# Side-chain edits in a nanobody designed against peptidoglycan-associated lipoprotein

Target, peptidoglycan-associated lipoprotein from Gammaproteobacteria (possibly a single domain): MLTLTSCVANPSYKVTVEGHADERGTPEYNISLGERRANAVKMYLQGKGVSADQISIVSYGKEKPAVLGHDEAAYAKNRRAVLVY

Starting nanobody (VHH, 125 residues): QVQLQESGGGLVQAGGSLRLSCAASGRTDSILSVGWFRKAPGKEREFVAAINLVTDSTYYADSVKGRFAFSRDNAKNTVYLQMNSLKPEDTAVYYCVAANAVFDEPPYEDLYNYWGQGTQVTVSS

Structure prediction before any mutation:
Amino acid sequence: MLTLTSCVANPSYKVTVEGHADERGTPEYNISLGERRANAVKMYLQGKGVSADQISIVSYGKEKPAVLGHDEAAYAKNRRAVLVY
Amino acid sequence: QVQLQESGGGLVQAGGSLRLSCAASGRTDSILSVGWFRKAPGKEREFVAAINLVTDSTYYADSVKGRFAFSRDNAKNTVYLQMNSLKPEDTAVYYCVAANAVFDEPPYEDLYNYWGQGTQVTVSS
Repeated sequence: MLTLTSCVANPSYKVTVEGHADERGTPEYNISLGERRANAVKMYLQGKGVSADQISIVSYGKEKPAVLGHDEAAYAKNRRAVLVY
Repeated sequence: QVQLQESGGGLVQAGGSLRLSCAASGRTDSILSVGWFRKAPGKEREFVAAINLVTDSTYYADSVKGRFAFSRDNAKNTVYLQMNSLKPEDTAVYYCVAANAVFDEPPYEDLYNYWGQGTQVTVSS
């Protein structure tokens, strides 16, 4: 399975950057935070040669947690940006 | 699939230095975070260091700050952990780890999708 190199070699391939936050704060703040995380990854991918039109970003804010829980370990795992193909 | 191979472990006297290497192969383009954990006999596995490849931010466990330094060679898909002023307490199997994600706070084992086989570091007094 190919990933980032595939996108550079194959202009029709797409990748999505999902931005996420933990549950603390307002929904609007968490959407914005997820967007900032995803944007940083998009900029990084563009620096590696992936075209902007191959990269989608989406922020789920706090709505798609990786783990459930209310302690700092759970929160740390939810504050993330993830590549999805 | 990503495969991680550690090297550079060995036996060293207290006060000495070692440099660990972690070479990645396979689908390495998707790696966004790299780190190191260690497991000493009779202890739980613990976080040592991590780097967020998107921001170049580095993180170190308090027990190694100022003594260990992260670096990388992007052309070789390799990261390094320079370990200076080694103490007997640093004796452990060291695991390179990686993820297809970035995290604000990287010290948790289950953030990492890929694990190396480990390399033994032994520090004698």

Residues are numbered sequentially along each chain, without an antibody numbering scheme. All structures and outcomes were computed rather than measured, and real binding may differ.

The site comprised the target's N-terminal segment, the helix bearing R37, A40, V41 and Y44, a helix spanning E72 to K77, and the loop and strand from R79 to L83. The nanobody's CDR1 lay against the N-terminal segment and, with CDR2, against the Y44 helix. CDR3 ran along the strand and reached K77. Each variant was made from the best design so far, called the reference, and compared with it.

(1) Following R27Y + S30N + V54I + D110S, the binder was predicted to bind less tightly than the starting design. In the reference, R27 of CDR1 rested on target T3 and S30 grazed L83 and Y85. V54 of CDR2 sat against target A40, V41 and Y44, and D110 of CDR3 formed a salt bridge with target K77. Serine cannot supply that charge, but the variant could not be placed reliably on the target, so the cause remained open.

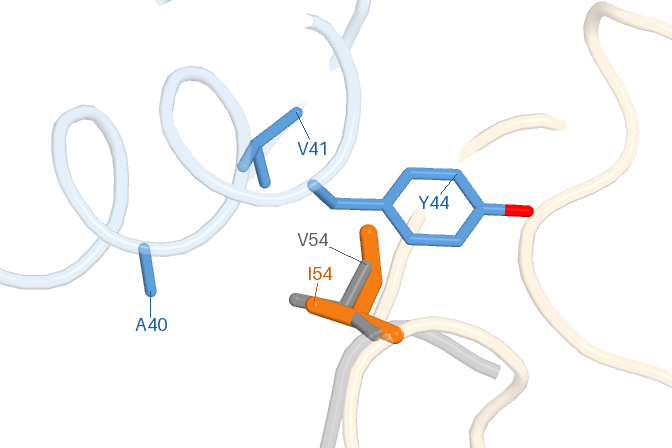
V54I beside target A40, V41 and Y44, with the old side chain in gray, the new one in orange and target residues in blue. The close-ups each come from a single predicted structure, whose polar contacts are dashed; only those that persist from model to model count as bonds in the text.

(2) For V54L + V102S, predicted affinity went down. V102 of CDR3 had rested on target A81 and shared a backbone hydrogen bond with it. Serine offers less nonpolar surface there, while leucine changes the shape presented to the target helix at A40, V41 and Y44. Either might have mattered, and no dependable complex emerged to distinguish them.

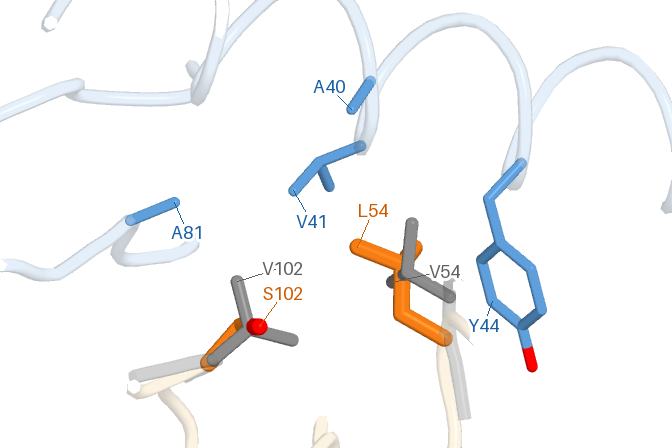
V54L and V102S with target A40, V41, Y44 and A81.

(3) In the R27W + S30W + L32N + F103Y variant, the modelled interaction was weakened, and the binding mode was uncertain. L32 of CDR1 had covered a hydrophobic patch of target V41, Y44 and L83, and F103 of CDR3 had lain against target R80. A polar asparagine would be expected to suit that patch poorly, although the bulky tryptophans or the added hydroxyl could also have contributed.

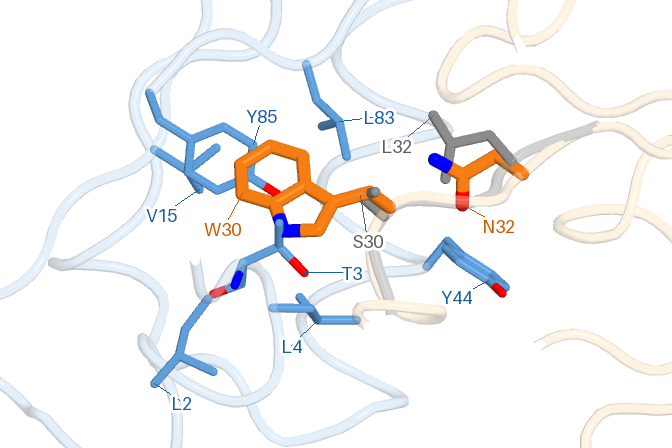
L32N and S30W, laid onto the earlier design's pose, with target L4, Y44, L83 and Y85.

(4) With L53W + N100L + E105H + Y108R in place, predicted binding fell. L53 of CDR2 had only brushed target Y44. In CDR3, N100 had made a backbone hydrogen bond to target L83, E105 had paired with R79, and Y108 had covered A73, A76 and K77. The edits made the loop more positive beside basic target residues, a possible penalty that could not be checked without a trustworthy pose.

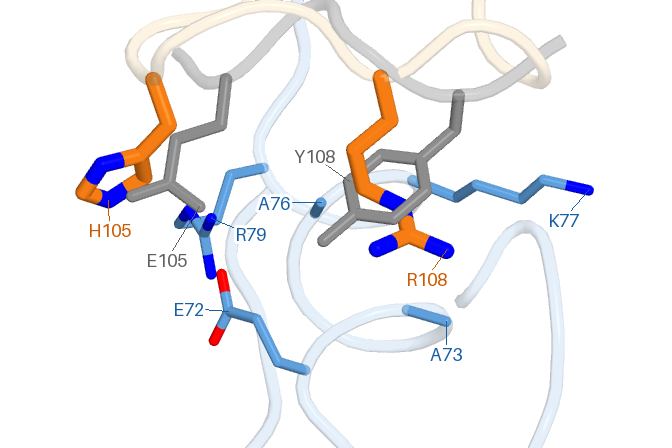
Y108R and E105H near target E72, A73, A76, K77 and R79.

(5) Following D104I alone, the binder was expected to bind less tightly, and its position on the target became unclear. D104 of CDR3 had formed salt bridges with target R37 and R79. Isoleucine cannot balance either charge, which suggested that this arginine-rich spot favored an acidic partner.

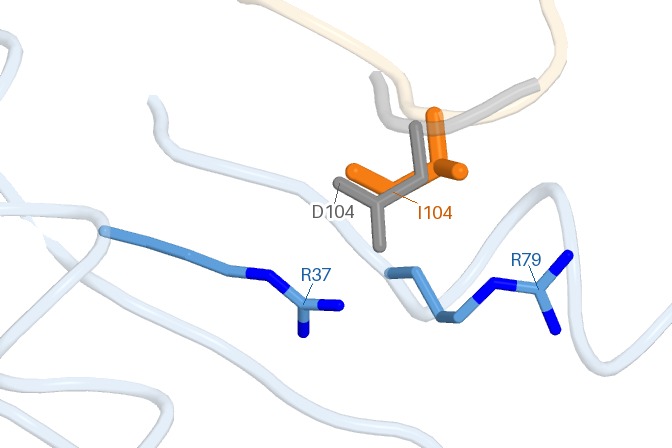
D104I with target R37 and R79.

(6) For V102M, predicted affinity went up. Methionine kept the backbone hydrogen bond and packing that valine had made with target A81, and also reached R37 and V41 on the neighboring helix. Its longer, flexible side chain probably filled space between strand and helix that valine could not reach. This variant became the reference.

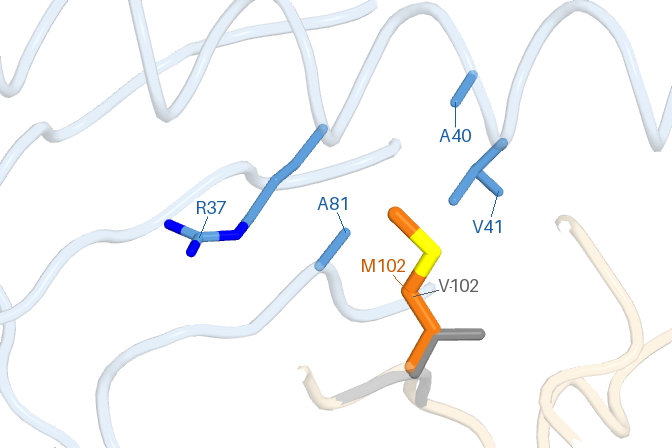
V102M among target R37, A40, V41 and A81.

(7) In the D29N + S30T + I31Y + F103S variant, the computed interaction was weakened. In CDR1, N29 lost the aspartate's packing on target L4 and T5 and its hydrogen bond to the T5 backbone. T30 touched L4 where serine had touched Y85, and position 31 still only skimmed Y44. S103 exchanged packing on target R80 for hydrogen bonds to the backbone of A76 and R79. Elsewhere, binder D104 lost its salt bridge to R79, Y108 left A73 and L111 left K77. The new contacts apparently did not offset these scattered losses.

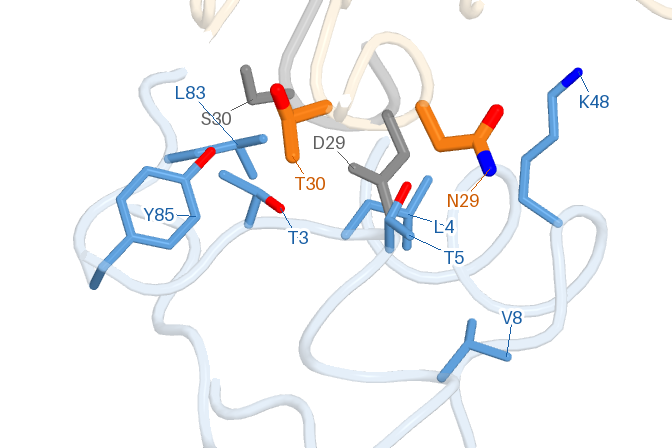
D29N and S30T near target L4, T5, L83 and Y85.

(8) With R27H + V54Q + M102W + L111R in place, predicted binding fell sharply, and no credible pose was found. Glutamine put a polar group where V54 had met the target's hydrophobic helix face, and tryptophan may have been too large for the space M102 occupied. In CDR3, arginine replaced a leucine that had rested on the positively charged target K77. Any of these could have been costly, as could the change to R27 beside target T3 and Y85.

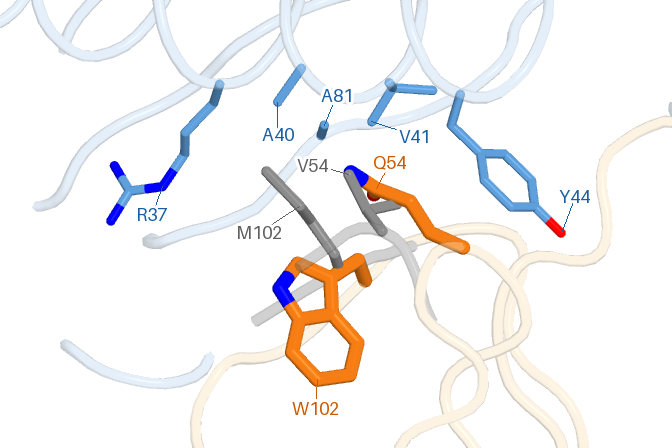
M102W and V54Q with target R37, A40, V41, Y44 and A81.

(9) Following D29E + V54R, the binder was predicted to bind far less tightly, again without a well-defined complex. Glutamate kept the charge at position 29 but lengthened a side chain that had hydrogen-bonded to the backbone of target T5. Arginine brought bulk and charge to target A40, V41 and Y44. That seemed the likelier problem chemically, but neither edit was tested alone.

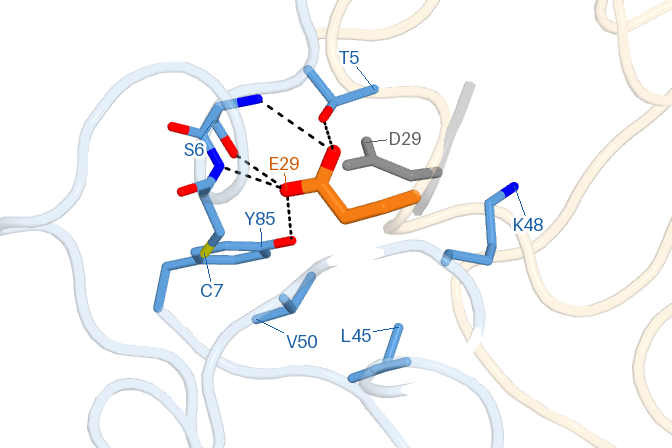
D29E with target T5, S6, C7 and K48.

(10) For L111M, computed affinity increased. Leucine had contacted only target K77, whereas methionine lay against both A76 and K77, and binder F103 also gained contact with K77. The unbranched side chain may have fitted more closely along the alanine and the nonpolar stem of the lysine. The edit was carried forward alongside V102M.

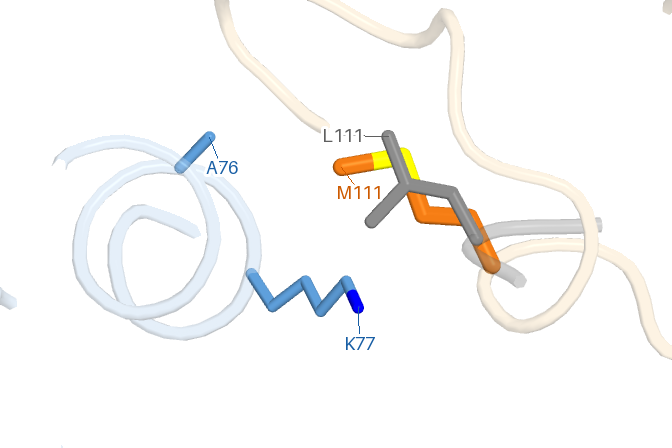
L111M beside target A76 and K77.

(11) In the D29R + L32F variant, the modelled interaction was strengthened. D29, which in this reference hydrogen-bonded to the backbone of target C7, gave way to an arginine that lay along L4, V8 and K48 and bonded to the K48 backbone. F32 retained target V41, Y44 and L83 and added L45. Binder I31 gained a backbone hydrogen bond to Y44. In CDR3, N100 and A101 lost their strand contacts, while D104 settled against R37 and traded its R79 salt bridge for a backbone hydrogen bond. Broader hydrophobic coverage plausibly explained the gain, though the edits were not separated. Both entered the reference.

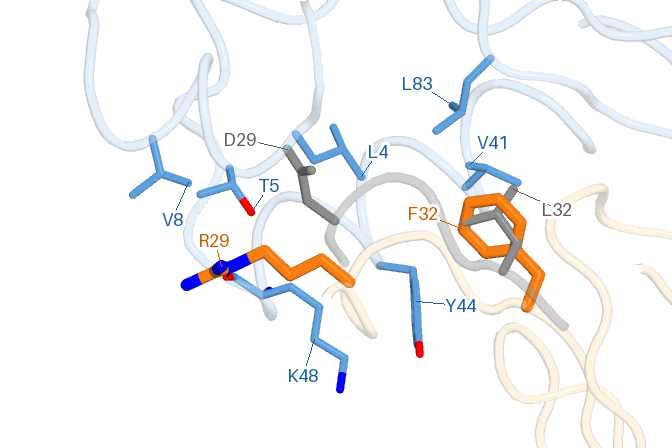
D29R and L32F with target L4, V8, V41, Y44, K48 and L83.

(12) With Y108D in place, predicted binding fell. Aspartate formed a new salt bridge with target K77 but gave up the tyrosine's contacts with A73 and A76. Binder M111 also lost A76, D110 no longer packed against K77, and I31 lost its bond to Y44. Covering this alanine-rich helix face appeared to be worth more than an additional charge pair.

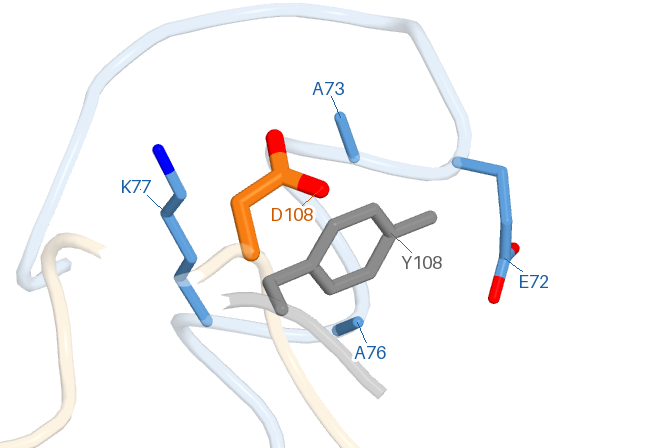
Y108D with target E72, A73, A76 and K77.

(13) Following E105M, the binder was expected to bind about as tightly as the reference. Glutamate had paired with target R79 while lying close to the like-charged E72. Methionine removed both interactions and only grazed A76, and binder D104 lost its packing on R37. The lost attraction and the relieved repulsion may have roughly cancelled. E105 was kept.

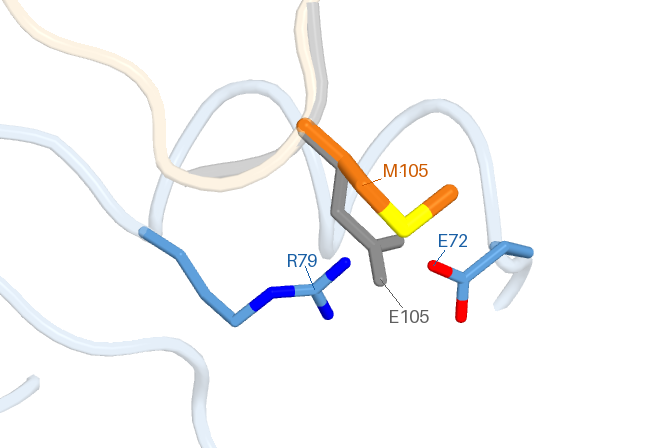
E105M near target E72 and R79.

(14) For F32L + V54I + F103W + Y108R, predicted affinity dropped steeply. L32 no longer reached target L45, and R108 lost A73 and A76 while placing a positive charge beside K77. I54 contacted the same residues as valine, and W103 kept K77 and R80 and added a hydrogen bond to the K77 backbone. Binder N100 and A101 regained the strand, but R29 lost target V8. The changes at 32 and 108 offered the most evident explanation, although neither was isolated.

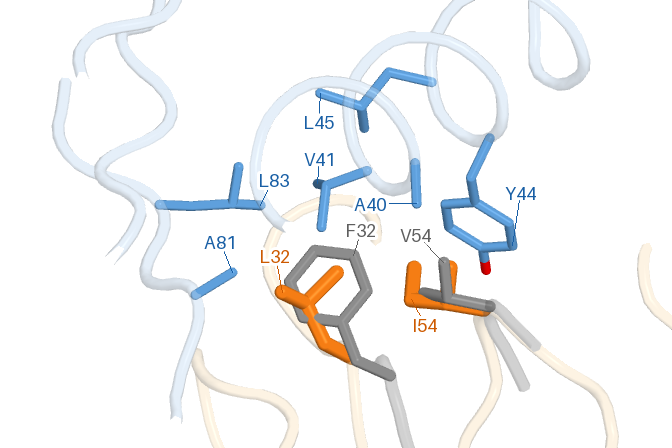
F32L and V54I with target A40, V41, Y44, L45 and L83.

(15) In the R27S + L53Y + S57R + P107G variant, the computed interaction was strengthened. S27 gave up the arginine's contact with target T3, and Y53 lay against Y44 as leucine had. Positions 57 in CDR2 and 107 in CDR3 had no persistent target contact before or after. Binder R29 lost its packing on K48, and I31 its bond to Y44. The contacts did not explain the improvement. All four edits were carried forward.

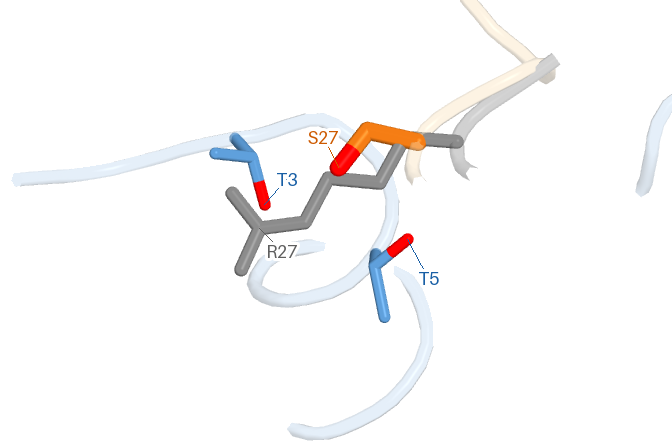
R27S near target T3 and T5.

(16) With R29L in place, predicted binding stayed level. Leucine kept target L4 and packed against K48, but lost V8 and the hydrogen bond to the K48 backbone. Nonpolar contact therefore seemed able to stand in for the arginine's charge and hydrogen bond. The reference retained R29.

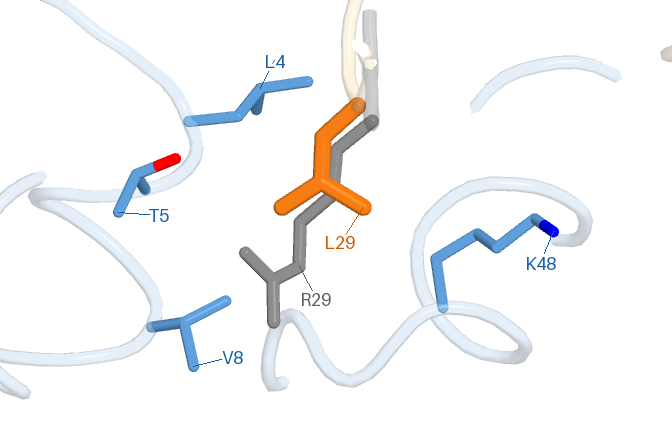
R29L with target L4, T5, V8 and K48.

(17) Following F32T + D104S, the binder was predicted to bind far less tightly. The small threonine touched only target L83, losing V41, Y44 and L45. Serine lost the salt bridge to target R37 and the backbone hydrogen bond to R79, and was left in marginal contact with both. A hydrophobic anchor and a charged one were thus removed together, and their shares of the loss were unknown.

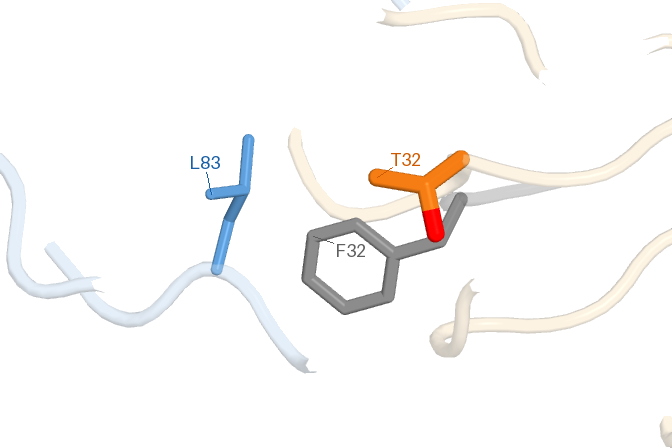
F32T beside target L83, with the old binder laid onto the new pose.

(18) For I31V + D110Y, computed affinity decreased. Position 31 remained at the fringe of target Y44. Y110 packed against target A73 and K77 and hydrogen-bonded to the A73 backbone, but the salt bridge to K77 was gone. Binder Y108 and M111 also lost K77, and D104 lost its backbone bond to R79. Disruption around the lysine was the more likely cause, though I31V could not be excluded.

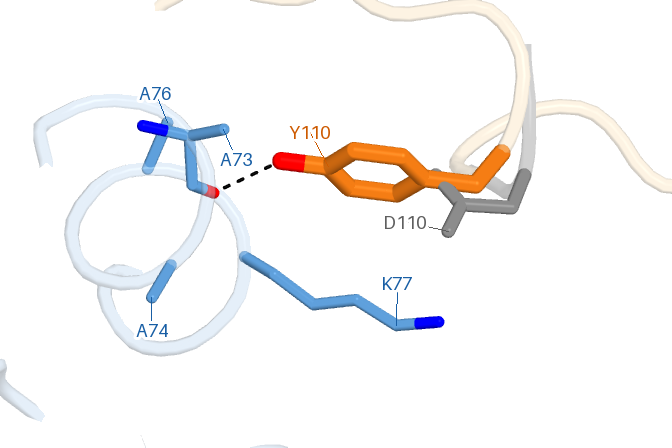
D110Y with target A73, A74, A76 and K77.

The best design overall was variant 15, which carried R27S + D29R + L32F + L53Y + S57R + V102M + P107G + L111M. Its interface was modelled with confidence, and it was predicted to bind far better than the starting design.

Final sequence: QVQLQESGGGLVQAGGSLRLSCAASGSTRSIFSVGWFRKAPGKEREFVAAINYVTDRTYYADSVKGRFAFSRDNAKNTVYLQMNSLKPEDTAVYYCVAANAMFDEPGYEDMYNYWGQGTQVTVSS

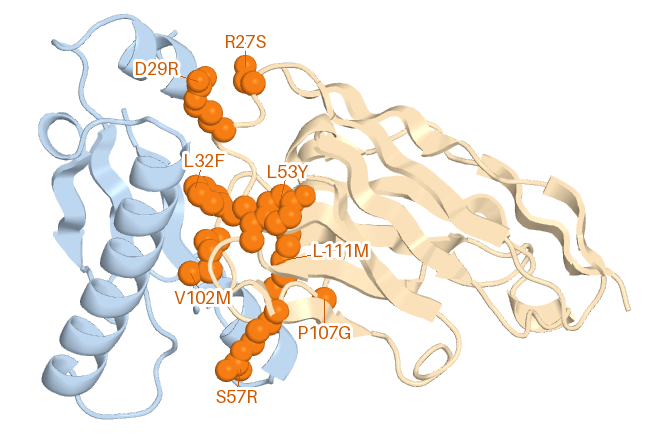
The final complex, with the target in pale blue, the binder in pale orange and side chains that differ from the start as orange spheres.

On this target, the predictions favored broad nonpolar coverage supported by acidic residues at R37 and K77. The target patch of V41, Y44, L45 and L83 was best covered by phenylalanine at binder position 32, with valine at 54 and tyrosine at 53 on the same helix. Methionine was favored on its own at 102, between the target's strand and helix, and at 111, against A76 and K77. The target's K77 helix also suited tyrosine at binder position 108, with F103 lying against K77 and R80. Aspartate was favored at 104, facing target R37, and less certainly at 110, facing K77. Binder position 29 accepted arginine or leucine, and 105 accepted glutamate or methionine.

The predictions argued against removing the acid at 104 or trading the ring at 108 for a charge. Small or polar residues at 32, serine or tryptophan at 102 and every replacement tried at 54 also accompanied weaker predicted binding, but only in combination with other edits, so those cautions were less firm.